The target is G5P, a DNA-binding protein, with this sequence: MLTIEIDALDGHIQSRTFAGQNGKSDRRVFWQVGYMNNGGRYPVRIEIPMEESQRAYTAGVYSIHPSSFQASKYNKIELNPFSIVLVPQKETKAA

Its site is a surface of strands and loops, where hydrophobic side chains lie among charged and polar ones. We begin with an 86-residue helical minibinder: SFRGLKEYIRYRIRRFERGERSPKVSPRDKAIFREAARSARELLREVERAEAEGEVDEEMFIASILVLMASKNHPAFDLLAYYFGD

Predicted structure:
């Protein structure tokens, strides 16, 4: 099962500002650092793209909500970087 | 499937390369697209290696590659939206 762990030191959103081009406003990108466990021996450091208004994920272990994946018109599954949703991993009880 | 995953990565490479070549994209942003294309080509090679080896959980591997595409290239995805409405 693919999981993403948010470390206690990474429980905040990071950002970077890109200067605007052609008279347009500066742009900001937002992300949170996490560590993906995909069945390999070692976790992989990743940057989870986020929006400015999004609440930071707290420390813990998460899975990826299925809504983060989309089918394209080319019959491909894609992950929309602007809509990745993490949910806390926990045992699910009936109803 | 590995085939669908490879086609998705190739599609994204073409979009990043469009950004790299476009006259309306600044030199700084072209560099971001160039790096994103390079990173995506690396991921494509990793997919090809995993397919040849045959020793992976396909569903987990595909999900992990999709996460890596988004993670490594999120500034370039922002730029695709900014310049091309993607």

Every structure here is computed, and every effect on binding is a prediction drawn from it rather than a measurement.

The binder's helix 3 lies across target M36, I46, F69, L79 and P81. Helix 1 meets target K76 and E78, while helix 2 and the loop before it face target F18, Q21 and R27. Each round makes substitutions in the parent, meaning the best binder so far.

Which label fits Y8R: beneficial, detrimental or neutral? Detrimental, and the predicted loss is large. In helix 1, binder Y8 rests against target K76 and E78; with arginine there, the binder cannot be placed reliably on the target. Arginine could in principle pair with that glutamate, but without a trustworthy structure the cause of the loss stays open.

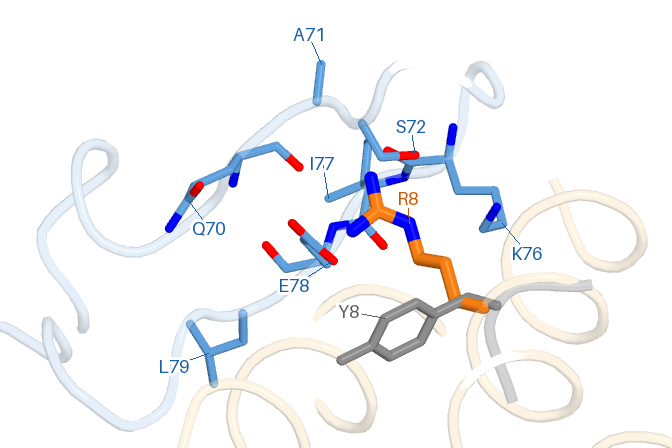
Y8R laid onto the parent's pose, with the old side chain gray, the new one orange and target residues, including K76 and E78, blue. The close-ups each come from a single predicted structure, whose polar contacts are dashed; the text counts only contacts that most of the models share.

Is G4E/Y82Q deleterious to binding? Yes, it is predicted to be severely so. In the parent, binder G4 grazes target K76, while binder Y82 lies against target K24 and R27 and hydrogen-bonds to the backbone of target Q21. The variant has no dependable pose. Losing the broad aromatic ring may matter, though either substitution could be responsible.

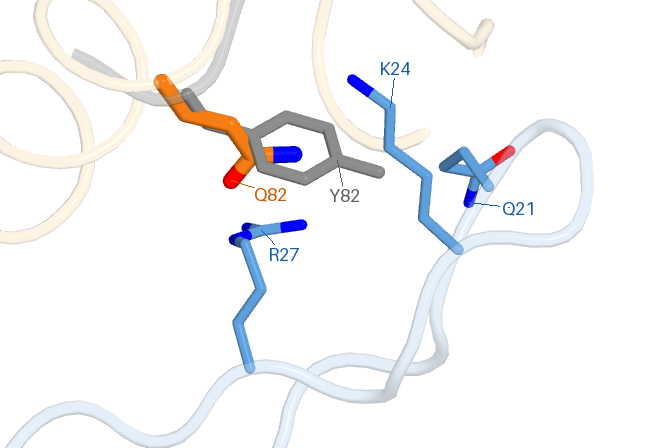
Y82Q laid onto the parent's pose, beside target Q21, K24 and R27.

Imagine a binder differing from the parent only by K24Q/D29Q. How would its affinity compare? Its predicted affinity is far lower. Binder K24, in a loop, only brushes target N22, whereas D29 in helix 2 forms a salt bridge with target R27. Glutamine removes both charges, and no convincing complex emerges to show which matters.

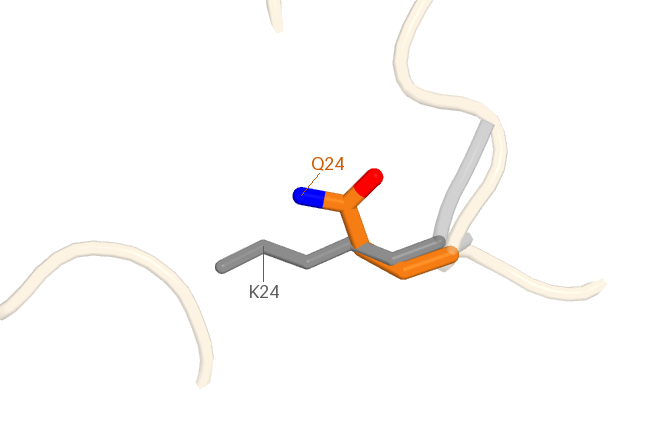
K24Q laid onto the parent's pose, with no target residue near enough to draw.

Would you call L66I/Y82M beneficial, detrimental or neutral? Strongly detrimental, by prediction. Binder L66 nestles against target F69, I77 and L79, and isoleucine changes its shape. Further along helix 3, methionine removes the ring and hydroxyl that serve target Q21, K24 and R27. The binder's placement becomes uncertain, and this round cannot separate the two effects.

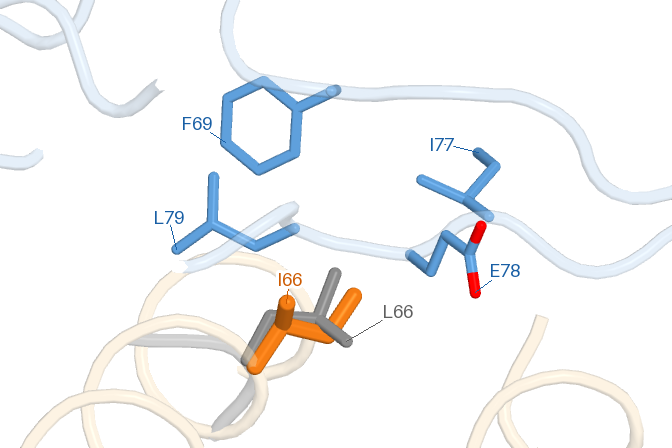
L66I laid onto the parent's pose, among target F69, I77, E78 and L79.

Does M60W/S71K harm binding or help it? It is expected to do great harm. Binder M60 sits against target M1, L2 and N38, and binder S71 touches target I46 while hydrogen-bonding to the backbone of target E47. Both replacements are larger, so crowding is plausible, but there is no reliable pose to confirm it.

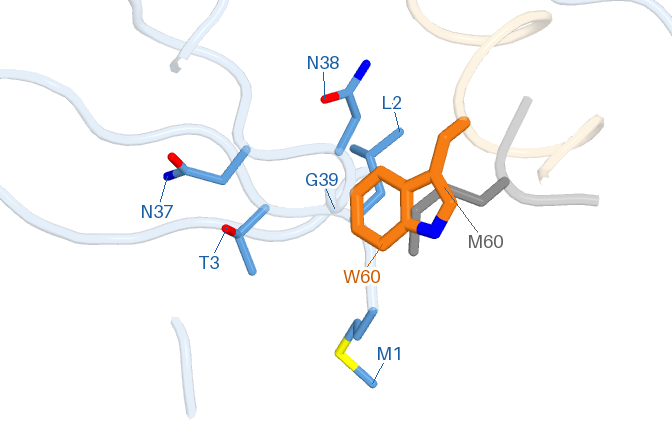
M60W with nearby target residues, including M1, L2 and N38.

Suppose the only change is L5H/Y83L. Where does affinity go? Predicted affinity rises. Binder L5 has no consistent target contact, and histidine there just reaches target I77. Binder Y83 only skims target Q21, whereas leucine settles against it. That glutamine also gains hydrogen bonds from binder D29 and the backbone of binder S26, although binder L66 loses target I77. A firmer hold on the target's Q21 loop may explain the gain, but neither substitution is tested alone. Both pass into the new parent.

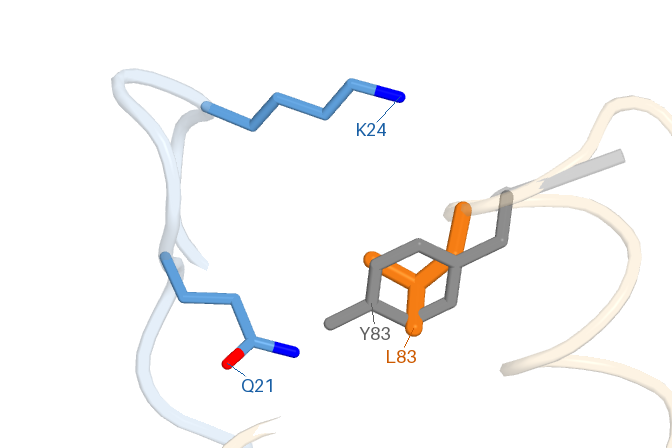
Y83L beside target Q21 and K24.

Beneficial, detrimental or neutral: which is H74F/D78I? The computed effect is detrimental. Binder H74 lies against target W31 and P49 and hydrogen-bonds to target E47; phenylalanine keeps these neighbours and adds target V29, but cannot make the bond. Isoleucine at binder position 78 keeps target V29 and reaches F82, while giving up the salt bridge to target R27. The added hydrophobic contact apparently fails to repay the lost polar pairings.

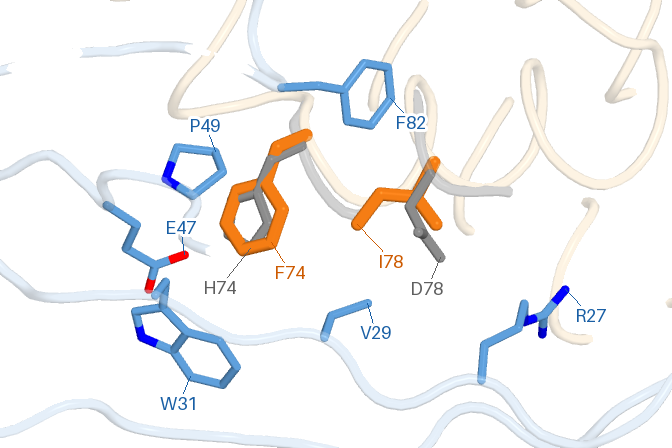
H74F/D78I among target R27, V29, W31, E47, P49 and F82.

Is L66A/L79F deleterious, or is it tolerated? Deleterious, with a steep predicted drop. Binder L66 contacts target F69 and L79, while the binder's own L79 has no stable partner in this parent. The variant finds no credible docking position. Alanine probably leaves a gap in the hydrophobic packing, though the new phenylalanine may contribute.

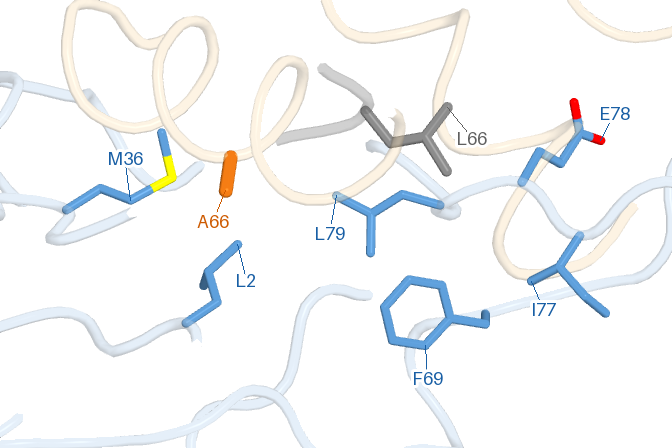
L66A laid onto the parent's pose, near target F69, I77 and L79.

Picture the parent with L66I alone. How does its affinity compare? It is predicted to be much lower. Leucine's fit against target F69 and L79 gives way to an unresolved binding mode. Isoleucine has the same size and similar hydrophobicity but branches closer to the backbone, which suggests that this position depends on leucine's particular shape and reach.

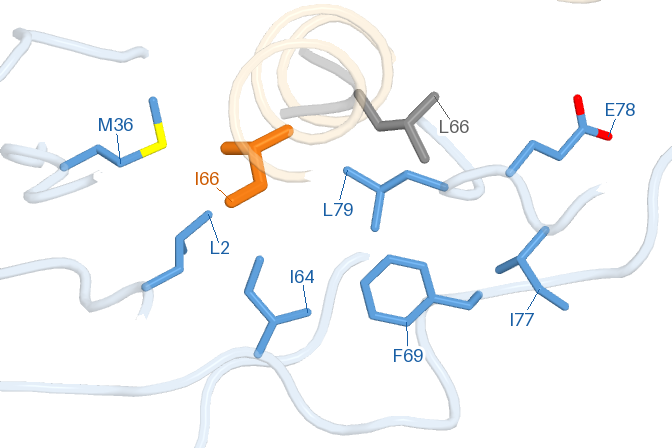
L66I laid onto the parent's pose, with target residues including M36, F69 and L79.

How would you label D29F/F77K? Heavily detrimental, in the prediction. Binder D29 now hydrogen-bonds to target Q21, and binder F77 leans on target P81. The pair puts a nonpolar ring in a polar role and a charge in a nonpolar one. Either mismatch could explain why no well-defined complex results.

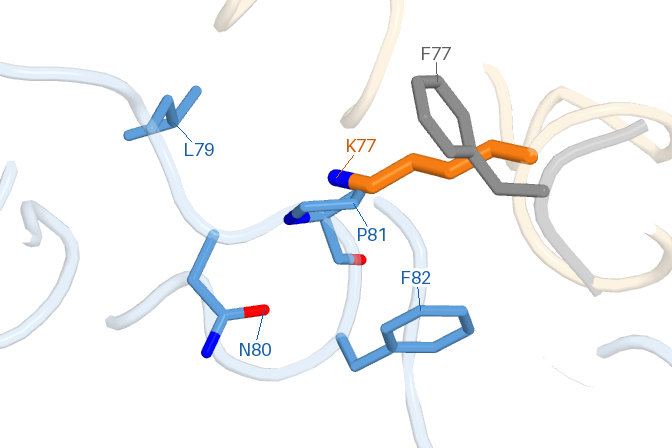
F77K laid onto the parent's pose, facing target L79, N80, P81 and F82.

Is S71L advantageous or deleterious? It is predicted to be deleterious. Serine touches target I46 and bonds to the backbone of target E47. Leucine retains I46, has a backbone-to-backbone hydrogen bond with E47, and adds target P49, L79 and I84. Other contacts appear too, including a hydrogen bond from binder Y8 to target E78. These gains do not explain the loss; perhaps accommodating a larger side chain carries a cost.

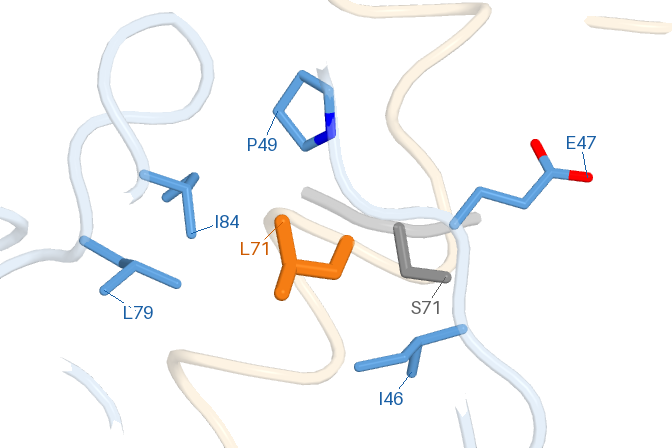
S71L among target I46, E47, P49, L79 and I84.

If a binder differs from the parent only by P75I, how does its affinity compare? Its modelled affinity is higher. Proline and isoleucine both rest on target F18, so no new partner accounts for the gain. Isoleucine may cover the ring better, or it may steady helix 3 by supplying the backbone NH that proline lacks. P75I is carried forward.

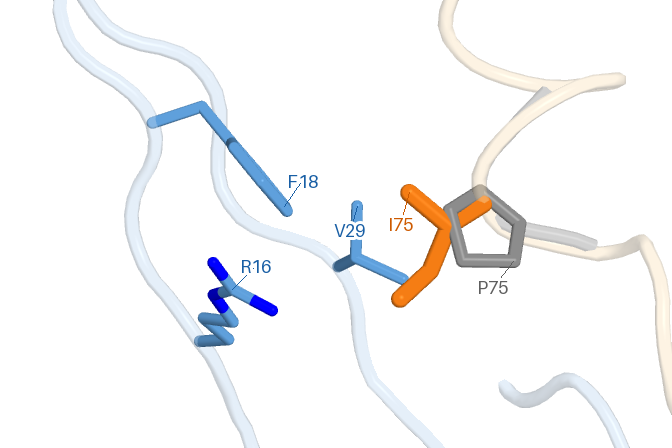
P75I beside target R16, F18 and V29.

Which label does A70L earn? Detrimental is the prediction. Binder A70 touches target P81, and leucine extends to target P49, L79 and I84 as well. Meanwhile, target F82 loses binder F77 and meets binder A81 instead. As at neighbouring position 71, extra bulk may disturb the seating of helix 3 even as it reaches more of the target.

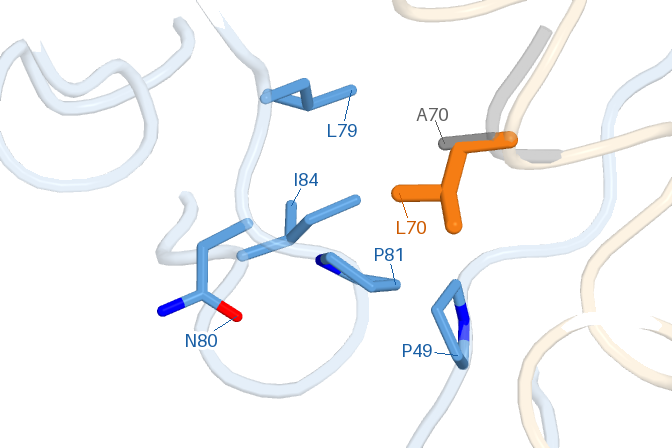
A70L with target P49, L79, N80, P81 and I84.

Does G4E/M60E weaken binding or strengthen it? It weakens predicted binding. Binder position 4 stays marginal, brushing target Y74 but no longer K76. Binder E60 hydrogen-bonds to the backbone of target M1 and L2, yet gives up methionine's packing against target L2 and N38. Binder S64 also loses its hydrogen bond to N38. This patch may prefer nonpolar packing, although M60E is not tested alone.

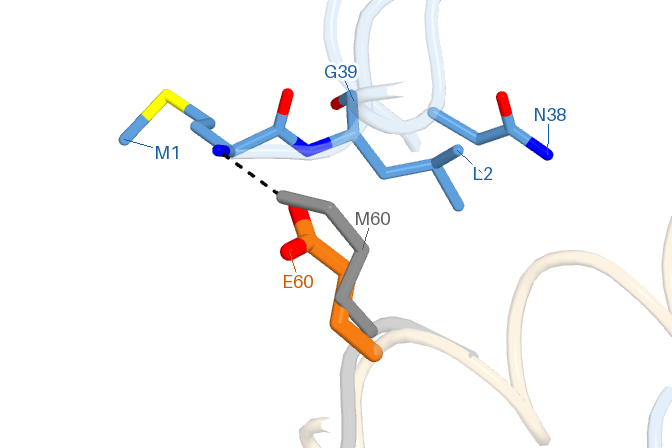
M60E beside target M1, L2, N38 and G39.

Now imagine Y8R as the sole change to the current parent. What happens to affinity? Predicted affinity is roughly unchanged, so the parent stays. Tyrosine lies against target Y74 and E78, while arginine touches target N75 and forms a salt bridge with E78, seemingly an even trade. The same substitution fares very badly in the starting design, so its effect evidently depends on the surrounding sequence.

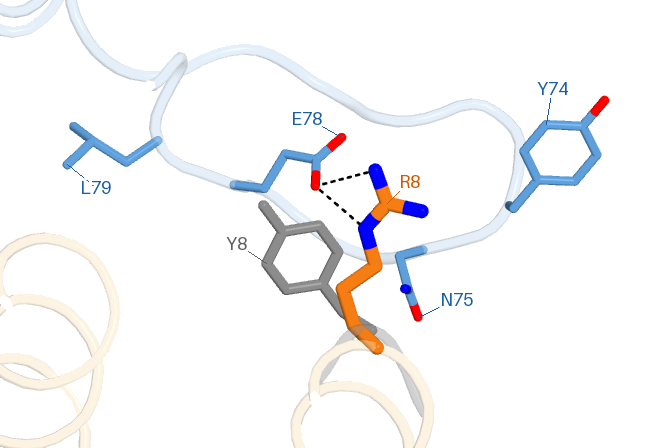
Y8R near target Y74, N75, E78 and L79.

Is Y8R/F84L beneficial, detrimental or neutral? It is computed to be beneficial. Binder R8 keeps tyrosine's partners, target Y74 and E78, and adds target S72 and the salt bridge to E78. Elsewhere, binder K24 meets target N22, binder S26 gains a hydrogen bond to target Q21, and binder L79 reaches target F18. Since Y8R alone is neutral in this parent, F84L appears to tip the balance, perhaps in concert with it. Its effect is presumably indirect, as neither residue at binder position 84 holds a target contact. Both substitutions are kept.

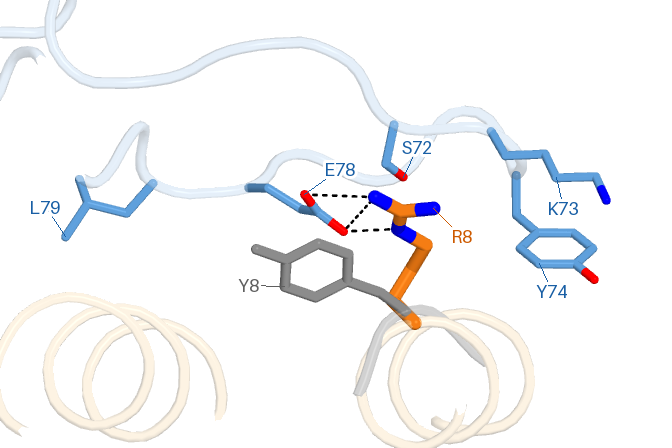
Y8R among target S72, K73, Y74, E78 and L79.

Is G4E/K24E deleterious to binding? Yes, predicted binding falls. Where glycine only grazes target K76, binder E4 forms a salt bridge with it, and binder E24 touches target N22 just as lysine does. However, binder H5 loses target K76, binder S26 loses a hydrogen bond to target Q21, and binder A70 loses target L79. These scattered losses may outweigh the new charge pair.

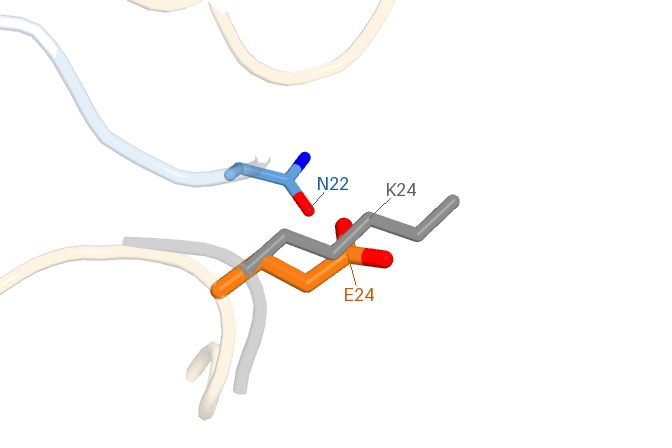
K24E beside target N22.

Consider a version differing only by K24S. How would its affinity compare? Its expected affinity is lower. The short serine loses lysine's contact with target N22, and the backbone hydrogen bond from binder S26 to target Q21 disappears, as do the contacts of binder H5 with target K76 and binder M60 with target L2. Gains elsewhere, such as binder R28 against target F18, apparently do not compensate. Lysine may help align the two facing loops.

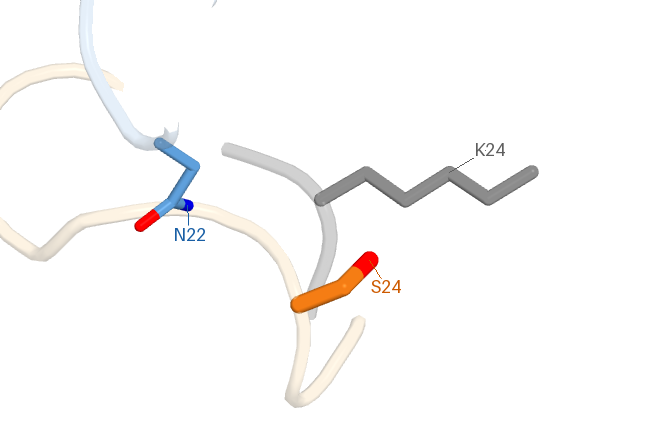
K24S beside target N22.

The best design is therefore the parent carrying L5H/Y8R/P75I/Y83L/F84L, predicted to bind far better than the start and to have a confidently modelled interface: SFRGHKERIRYRIRRFERGERSPKVSPRDKAIFREAARSARELLREVERAEAEGEVDEEMFIASILVLMASKNHIAFDLLAYLLGD

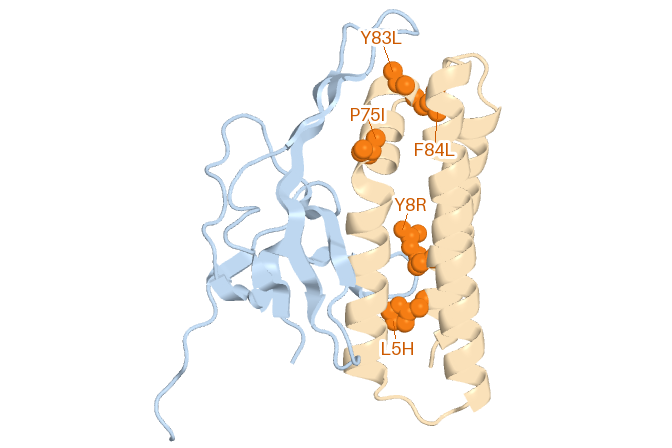
The whole final complex, with the target pale blue, the binder pale orange and the side chains that differ from the start as orange spheres.

What, then, does this target want? The predictions favor a closely fitted helix across its hydrophobic surface. On the binder, that means leucine at 66 against target F69, valine at 67 against target M36 and L79, and isoleucine over proline at 75 against target F18. Binder positions 70 and 71 do better as small alanine and serine than as leucine. Binder M60, by the target's N-terminus, and F77, against target P81 and F82, also seem worth keeping, though that evidence comes from paired substitutions.

Around this core, the favored design supplies polar partners: binder H74 for target E47, D78 for target R27, Y82 for target S25, S26 and D29 for target Q21, and R8 and R12 for target E78. The value of R8 depends on its context, and the others are not tested singly. Binder K24 and L83 complete the hold on the target's Q21 and N22.

The predictions argue against isoleucine at binder position 66, added bulk at 70 or 71, shortening the lysine at 24 and, more tentatively, trading established polar pairings for hydrophobic contact. They favor side chains that fit while preserving their neighbours' interactions over those that simply touch more of the target.